# Tuning a nanobody against the Mic1 domain of Regulator of MON1-CCZ1 complex

The starting design is a 125-residue nanobody that rests all three of its CDR loops on a helical surface of the target, the Mic1 domain of human Regulator of MON1-CCZ1 complex. None of these binders has been made or tested, so every structure and binding effect is a prediction.

Target sequence: KKEMPHKFVIAVLMEYIRSLNQFQIAVQHYLHELVIKTLVQHNLFYMLHQFLQYHVLSDSKPLACLLLSLESFYPPAHQLSLDMLKRLSTANDEIVEVLLSKHQVLAALRFIRGIGGHDNISARKFLDAAKQTEDNMLFYTIFRFFEQRNQRLRGSPNFTPGEHCEE

Starting nanobody: QVQLQESGGGLVQPGGSLRLSCAASGFTVISFVMSWVRQAPGEGREWVSYIMALSGEKYYADSVKGRFTIARDNVKNTLYLLMDSLKSDDTAVYYCARNMFFLLGKINLADIDVWGQGTQVTVSS

In silico complex, binder last:
């Protein structure tokens, strides 16, 4: 039975990764990629999901990137990747870029408001993404949000007019 | 229905410039290593340039370094190749390509899972 050899290979790889973590030796990305490639090649997406959900594989930007690429095969991989990027806390710009690339402009705005960074974000990227949707109400909603931000910031000693986009 | 559609090829004189575009559908270009691959008449496929997923770090073959620029517009979901100072040796069909995996930090043609149809670039006087 062919599935016994690949499940054995996965088990060996995961024990190796666990051992490296136990001895605090850095796990190189190619090991994570090899595990995931083997799981995808044998349609073991529920096992992949469990490995990610229980944090068996260490969080990293390269791993999150790989998960994003799996969305066409396993749609939940998209959210698993975004969740991993959120846990890294150093990938907020990447999360915004991913959301805007999918034209999820309001979701990107909610994310930025939730992390408290919306006063320092370029309005141009959001307006460009809103324009791509051809939804005029969305565009004006985004425009009003950043216009209101600019009005609040005019009284701030840190205000930098050249960073704000005018339509 | 994952697709890559190239455009912008044509006939140009030596020293000229062209901008190739690749519209992607069915996936987001930010999520993959994206590349340009070319094939000259009667020859094998040759790597031209690639751009890393998320980070957008750019890499070029030595034969085009300094003359070609790869770029990615994540909102328009489009990949570009700006070609300057074109030479007759640049004559080829140019393909946009998506890499599924990027094992060992190296682009492998066998790991390309989506190819565009190609666009012809001809550099001649």
């Amino acid at each position: 039975k062919k599935e016994m050899p690949h499940k054995f290979v996965i088990a060996v790889l995961m024990e190796y990764i666990r051992s490296l973590n136990q001895f605090q030796i850095a796990v190189q990305h190619y090991l994570h990629e090899l595990v995931i490639k083997t799981l995808v090649q044998h349609n073991l997406f529920y096992m992949l999901h469990q490995f990610l959900q229980y944090h068996v594989l260490s969080d990293s930007k390269p791993l999150a990137c790989l998960l994003l690429s799996l969305e066409s095969f396993y749609p939940p991989a998209h959210q698993l990747s975004l969740d991993m990027l959120k846990r890294l806390s150093t990938a907020n710009d990447e999360i915004v870029e991913v959301l805007l690339s999918k034209h999820q402009v309001l979701a990107a705005l909610r994310f930025i408001r939730g992390i408290g960074g919306h006063d320092n974000i370029s309005a141009r990227k959001f307006l460009d993404a809103a324009k791509q949707t051809e939804d005029n109400m969305l565009f004006y909603t985004i425009f009003r949000f950043f216009e209101q931000r600019n009005q609040r910031l005019r009284g701030s000693p840190n205000f930098t007019p050249g960073e704000h986009c005018e339509e | 229905q994952v697709q890559l559609q190239e455009s912008g090829g044509g006939l140009v004189q030596p020293g000229g410039s062209l901008r190739l575009s690749c519209a992607a559908s069915g996936f987001t270009v930010i999520s993959f290593v994206m590349s340009w691959v070319r094939q000259a008449p009667g020859e094998g496929r040759e790597w031209v340039s690639y751009i890393m997923a998320l980070s957008g770090e750019k890499y070029y073959a030595d034969s085009v370094k300094g003359r070609f620029t790869i770029a990615r517009d994540n909102v328009k979901n489009t990949l570009y190749l700006l070609m300057d100072s074109l030479k007759s040796d640049d004559t080829a069909v140019y393909y946009c390509a998506r890499n599924m995996f990027f094992l060992l930090g190296k682009i492998n043609l066998a790991d390309i899972d989506v190819w565009g149809q190609g666009t012809q670039v001809t550099v001649s006087s």

Numbering runs sequentially along each chain, with no antibody scheme. In CDR1, binder I30 lies against target E97 and V98, while binder S31 and F32 meet target L68 and S69. CDR2 sets L54 among target C65, L68 and E94. CDR3 covers target Y30, E33, K37, L66 and F73, and the binder's framework adds contacts through N74 and V75. Each candidate is compared with the parent sequence, the best design at that point.

1. Binder I30 touches target E97 and V98. If we change I to L at position 30, does predicted binding suffer? No, it holds steady. Leucine meets the same two residues, suggesting that this spot accepts either shape of aliphatic side chain. The parent sequence stays as it is.

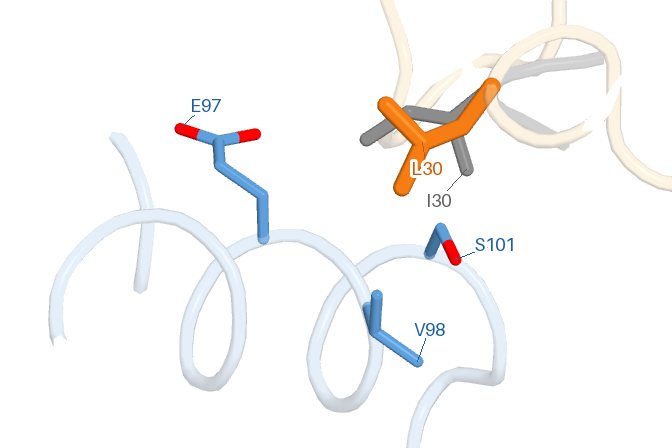
I to L at position 30 near target E97, V98 and S101, with the old side chain gray, the new one orange and target residues blue. The close-ups each come from a single predicted structure, whose polar contacts are dashed; the text goes by what most predictions agree on, which may be fewer bonds.

2. Consider M to L at position 100, which rests on target F73, and N to L at position 108, which has no steady contact. Do they raise, lower or preserve predicted binding? They preserve it, and neither is adopted. Binder L100 still meets F73, probably because either nonpolar side chain suits the aromatic ring. Position 108 stays unengaged.

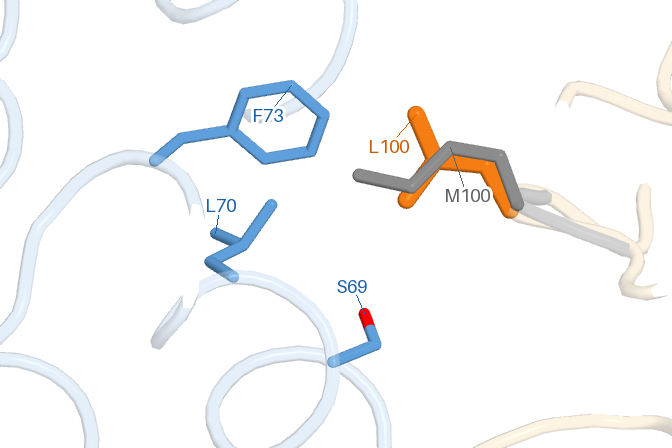
M to L at position 100, with target S69, L70 and F73.

3. Binder S31 touches target L68, and binder L103 touches target E33. With S to V at position 31 and L to K at position 103, should we expect to keep, gain or lose binding? The prediction is a large loss. No reliable pose emerges, so contacts cannot tell us which mutation is responsible.

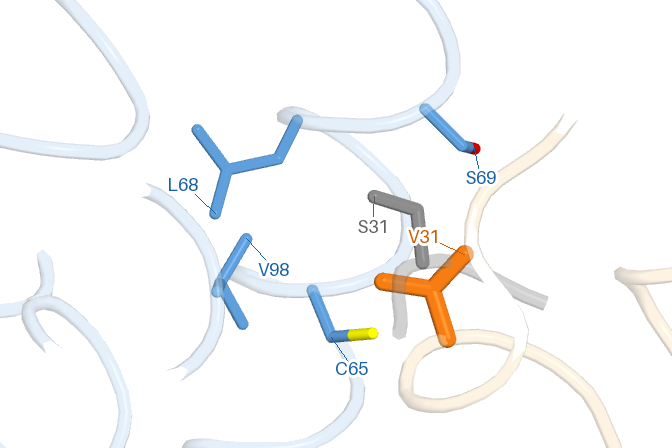
S to V at position 31, with target C65, L68, S69 and V98.

4. Binder F102 hydrogen-bonds to target E33 through its backbone. Would binding suffer with F to H at position 102? Yes, it is predicted to weaken. The backbone bond survives, but neighboring binder L103 shifts from target E33 to L34. A smaller, more polar ring may support this stretch of CDR3 less well.

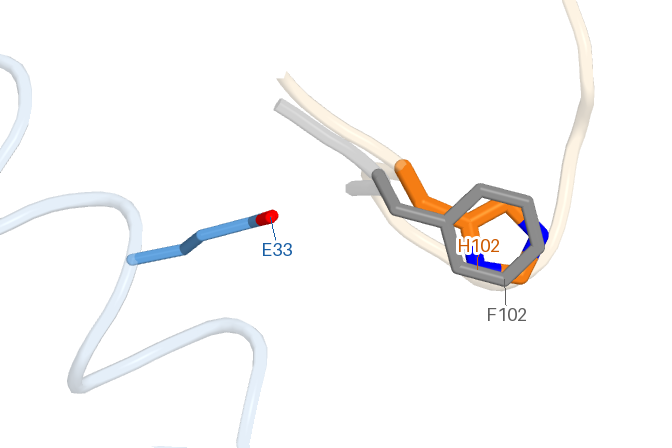
F to H at position 102, with target E33.

5. Take I to L at position 30, against target E97 and V98, together with M to L at position 100, against target F73. Does computed binding rise, fall or hold? It holds, and the parent sequence stands. Both leucines keep those partners, as we might expect from swaps that conserve size and nonpolar character.

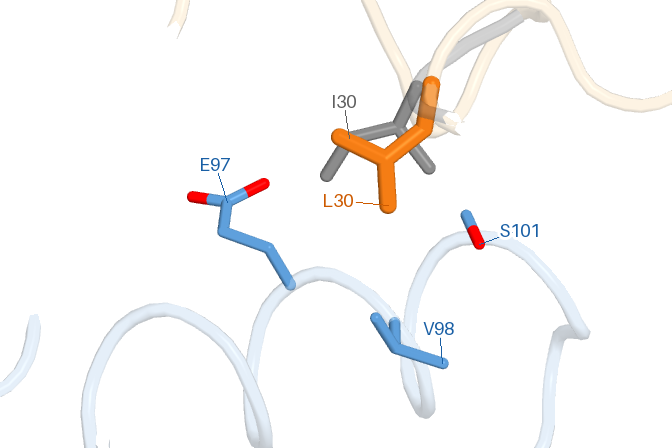
I to L at position 30, with target E97, V98 and S101.

6. Binder T28 touches target K102, while binder L54 sits among target C65, L68 and E94. What should we expect from T to E at position 28 plus L to F at position 54? Much weaker predicted binding, with no dependable pose. Phenylalanine may be too bulky for the leucine's site, though the two mutations cannot be judged separately.

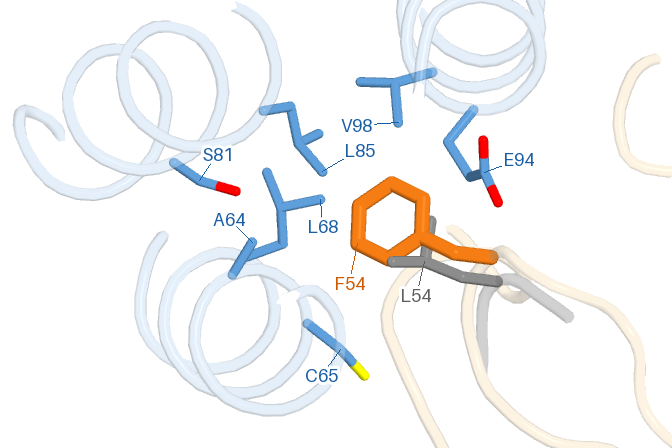
L to F at position 54, with target residues including C65, L68, L85 and E94.

7. Binder I30 meets target E97 and V98, whereas binder S55 has no steady partner. Would I to L at position 30 with S to T at position 55 hurt binding? No, predicted binding improves slightly, and this becomes the parent sequence. L30 adds target S101, and T55 just grazes target E94. Since the leucine alone made little difference, threonine probably supplies the gain, perhaps by steadying CDR2 with its branched side chain.

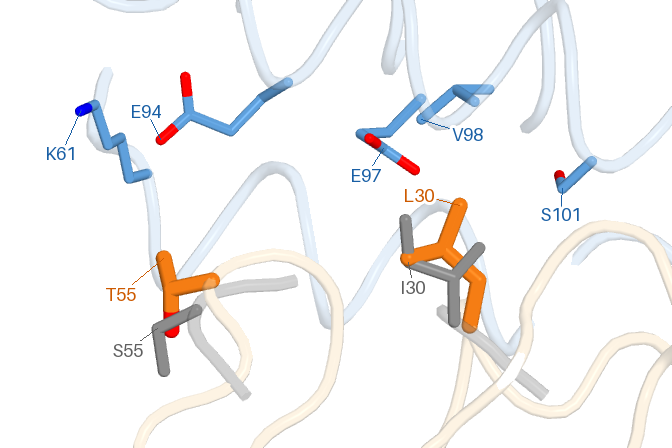
I to L at position 30 and S to T at position 55, with target K61, E94, E97, V98 and S101.

8. Consider D to E at position 113, a CDR3 site with no lasting target contact. Does it raise, lower or preserve modelled binding? It lowers it. The glutamate finds no partner either, yet binder M100 loses target F73, and binder F101 trades target K37 for S69 and F73. The longer side chain may act indirectly, by changing how the loop sits.

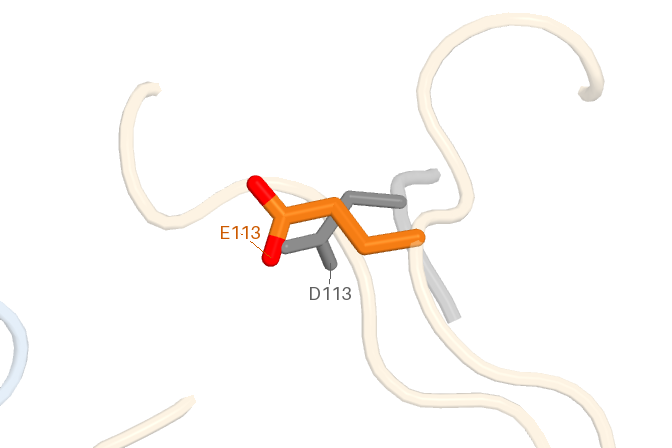
D to E at position 113, with no target residue near enough to draw.

9. Binder A53 only brushes target C65. Is A to F at position 53 expected to keep, gain or lose binding? It is predicted to gain, and the mutation is carried forward. The ring itself makes no steady target contact. However, binder M52 now lies against target P62 and C65, and binder S31 forms a hydrogen bond with target S69, backbone to backbone. The phenylalanine probably helps by positioning the surrounding loops.

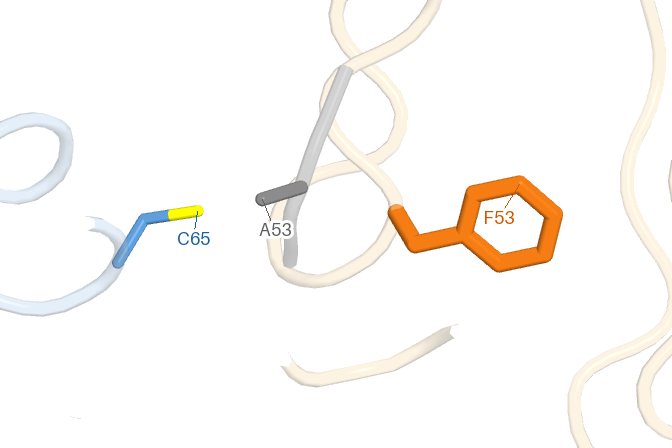
A to F at position 53, with target C65.

10. Binder M100 rests on target F73, and binder L103 now rests on target Y30. If we change M to L at position 100 and L to S at position 103, does binding suffer? No, predicted binding improves, and both mutations join the parent sequence. Binder L100 keeps F73 and adds a backbone hydrogen bond to target S69, while S103 hydrogen-bonds to target E33. A small hydroxyl plausibly suits that acidic group, although this candidate isolates neither mutation.

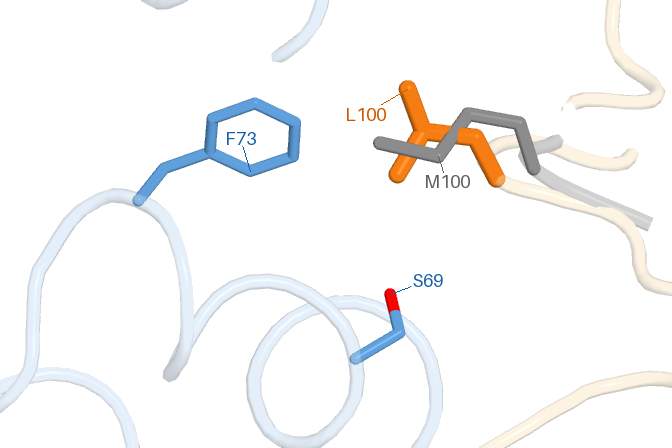
M to L at position 100, with target S69 and F73.

11. Take L to I at position 30, which touches target E97, V98 and S101, with F to Y at position 32, which touches target S69. Does predicted binding go up, go down or stay level? It stays level, so neither is kept. Both positions retain their partners. Binder S31 gains hydrogen bonds to target E71 and K102 while binder M52 loses target P62, changes that may offset each other.

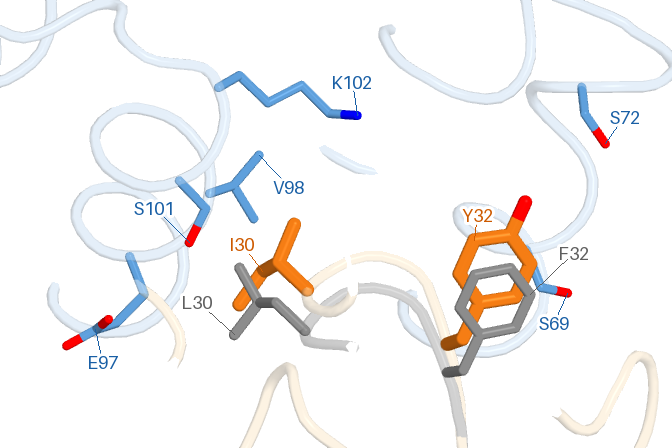
L to I at position 30 and F to Y at position 32, with target residues including S69, E97, V98 and S101.

12. Binder L54 now nestles against target C65, L85 and E94. How is L to R at position 54 expected to fare? Predicted binding drops sharply, and the nanobody has no convincing placement. Although E94 offers an opposite charge, a long, charged arginine probably fits poorly beside the nonpolar C65 and L85.

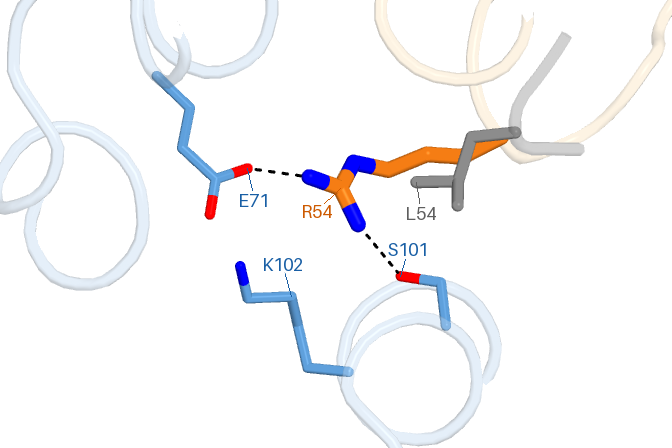
L to R at position 54, with the old binder overlaid on the new pose and target E71, S101 and K102 drawn.

13. Binder S31 touches target L68, binder L100 touches target F73, and both make backbone hydrogen bonds to target S69. Would S to I at position 31 with L to R at position 100 weaken binding? Yes, the prediction is weaker. The new side chains still reach L68 and F73, but both bonds to S69 vanish, as does binder F102's bond to target E33. Extra bulk at either position may push the backbone out of bonding range.

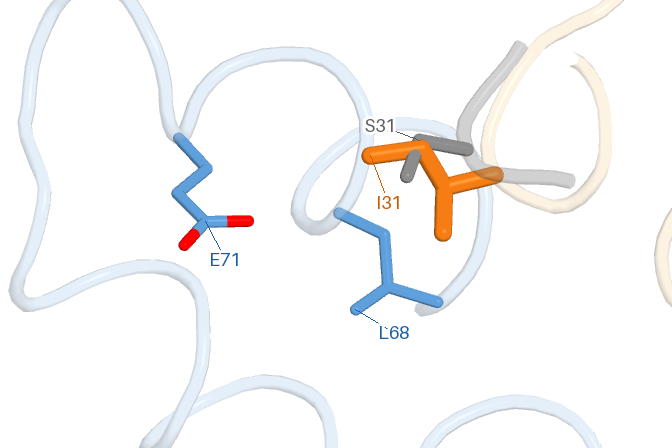
S to I at position 31, with target L68 and E71.

14. Consider T to Q at position 55, where the threonine now leans on target K61. Does it raise, lower or preserve predicted binding? It lowers it greatly. There is no trustworthy pose to inspect, but a longer, more flexible glutamine may be unable to reproduce threonine's compact fit.

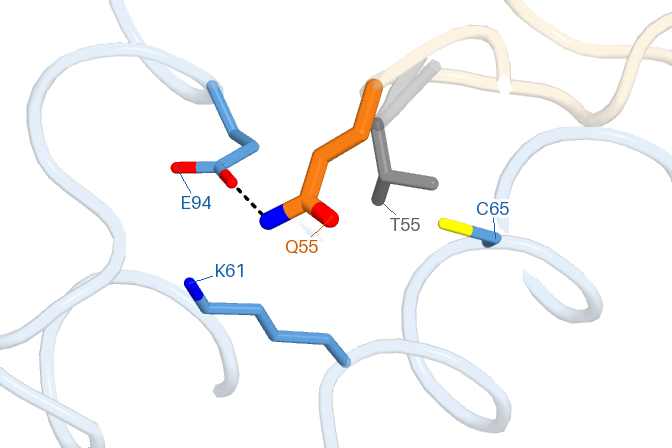
T to Q at position 55, with target K61, C65 and E94.

15. At that same contact with target K61, is T to S at position 55 likely to keep, gain or lose binding? The predicted loss is large, and the pose is again uncertain. Serine keeps the hydroxyl and lacks only a methyl group. Because the starting design docks with serine here, the need for that methyl seems to depend on the mutations adopted since.

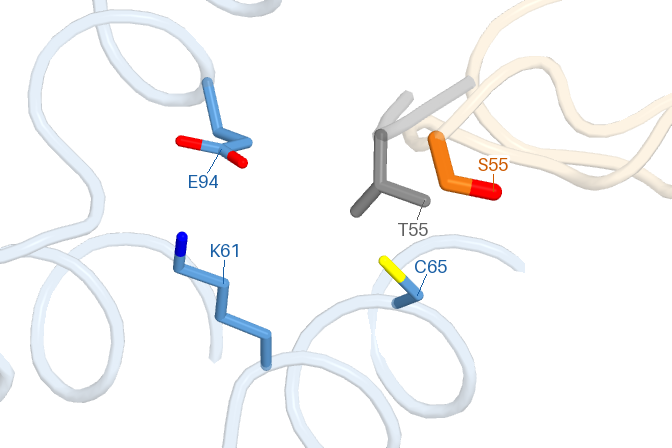
T to S at position 55, with target K61, C65 and E94.

16. Binder L30 contacts target E97, V98 and S101, and binder L100 contacts target S69 and F73. If we change L to I at position 30 and L to M at position 100, does binding suffer? No, it is computed to hold steady, and the parent sequence stays. All those contacts persist, including the backbone bond to S69. Leucine thus seems dispensable at position 100, hinting that binder S103 matters more in candidate 10.

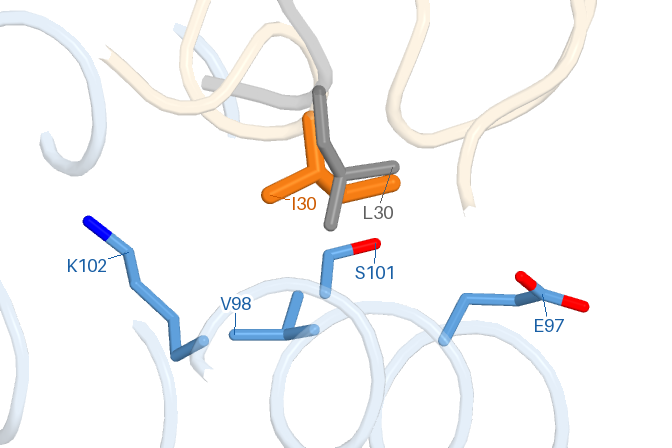
L to I at position 30, with target E97, V98, S101 and K102.

17. Take L to V at position 54, beside target C65, L85 and E94. Does modelled binding rise, fall or hold? It falls. Valine keeps C65 and E94 but meets target L68 in place of L85. Binder M52 and T55 also lose target P62 and K61, respectively. The shorter side chain probably fills the site less well and unsettles CDR2.

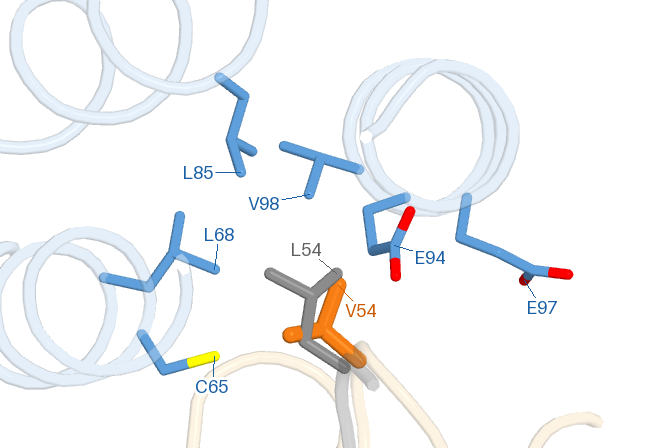
L to V at position 54, with target residues including C65, L68, L85 and E94.

18. Binder L30 touches target E97, V98 and S101, while binder K58 has no regular partner. What should we expect from L to I at position 30 with K to T at position 58? Predicted binding is about the same, and neither mutation is adopted. I30 keeps only E97, and T58 stays unengaged. Binder L54 also loses target L85, so the contacts do not explain the even result.

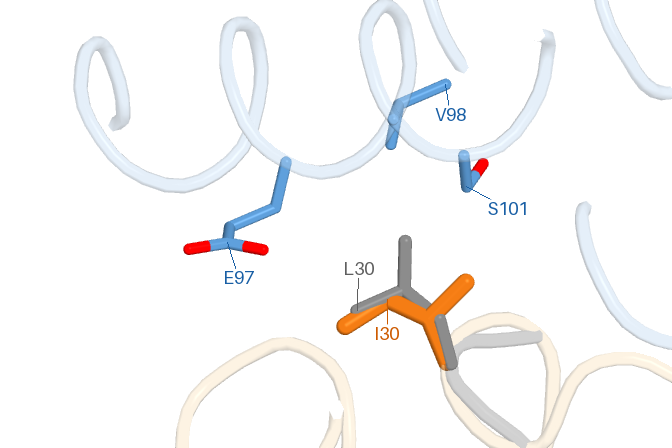
L to I at position 30, with target E97, V98 and S101.

The best design is candidate 10. It carries I to L at position 30, A to F at position 53, S to T at position 55, M to L at position 100 and L to S at position 103. It is predicted to bind far better than the starting design, with moderate confidence in the modelled interface.

Final nanobody: QVQLQESGGGLVQPGGSLRLSCAASGFTVLSFVMSWVRQAPGEGREWVSYIMFLTGEKYYADSVKGRFTIARDNVKNTLYLLMDSLKSDDTAVYYCARNLFFSLGKINLADIDVWGQGTQVTVSS

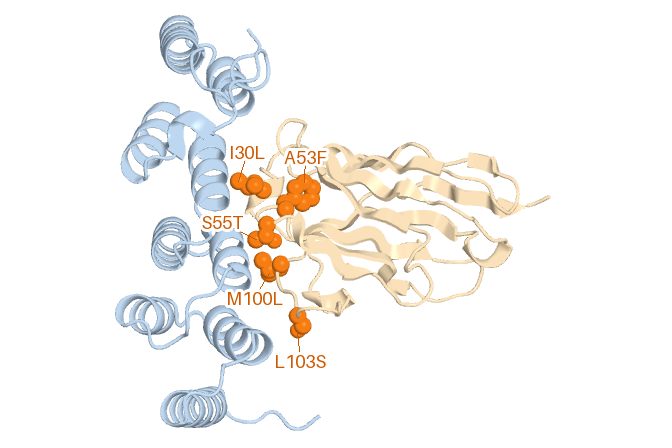
The final complex, with the target pale blue, the binder pale orange and the side chains that differ from the start as orange spheres.

So what does this target want? In the binder's CDR2, the predictions favor leucine at position 54, against target C65, L85 and E94, and threonine at 55, against target K61. They also favor phenylalanine at 53, which seems to help binder M52 reach target P62 and C65. In CDR1, leucine or isoleucine serves at position 30, beside target E97 and V98. A small serine at 31 and an aromatic ring at 32 engage target S69.

In CDR3, the favored arrangement puts leucine or methionine at position 100 on target F73, with phenylalanines at 101 and 102 around target L66. Serine at 103 bonds to target E33. Binder L104 lies against target H29 and P62, and binder D111 forms a salt bridge with target K37, though it sits near the like-charged E33.

The predictions argue against shortening or charging binder position 54, replacing T55 in the final design, putting histidine at 102, or lengthening D113. Larger residues at 31, positive charges at 100 or 103, glutamate at 28 and phenylalanine at 54 also deserve caution, although each appears only alongside another mutation.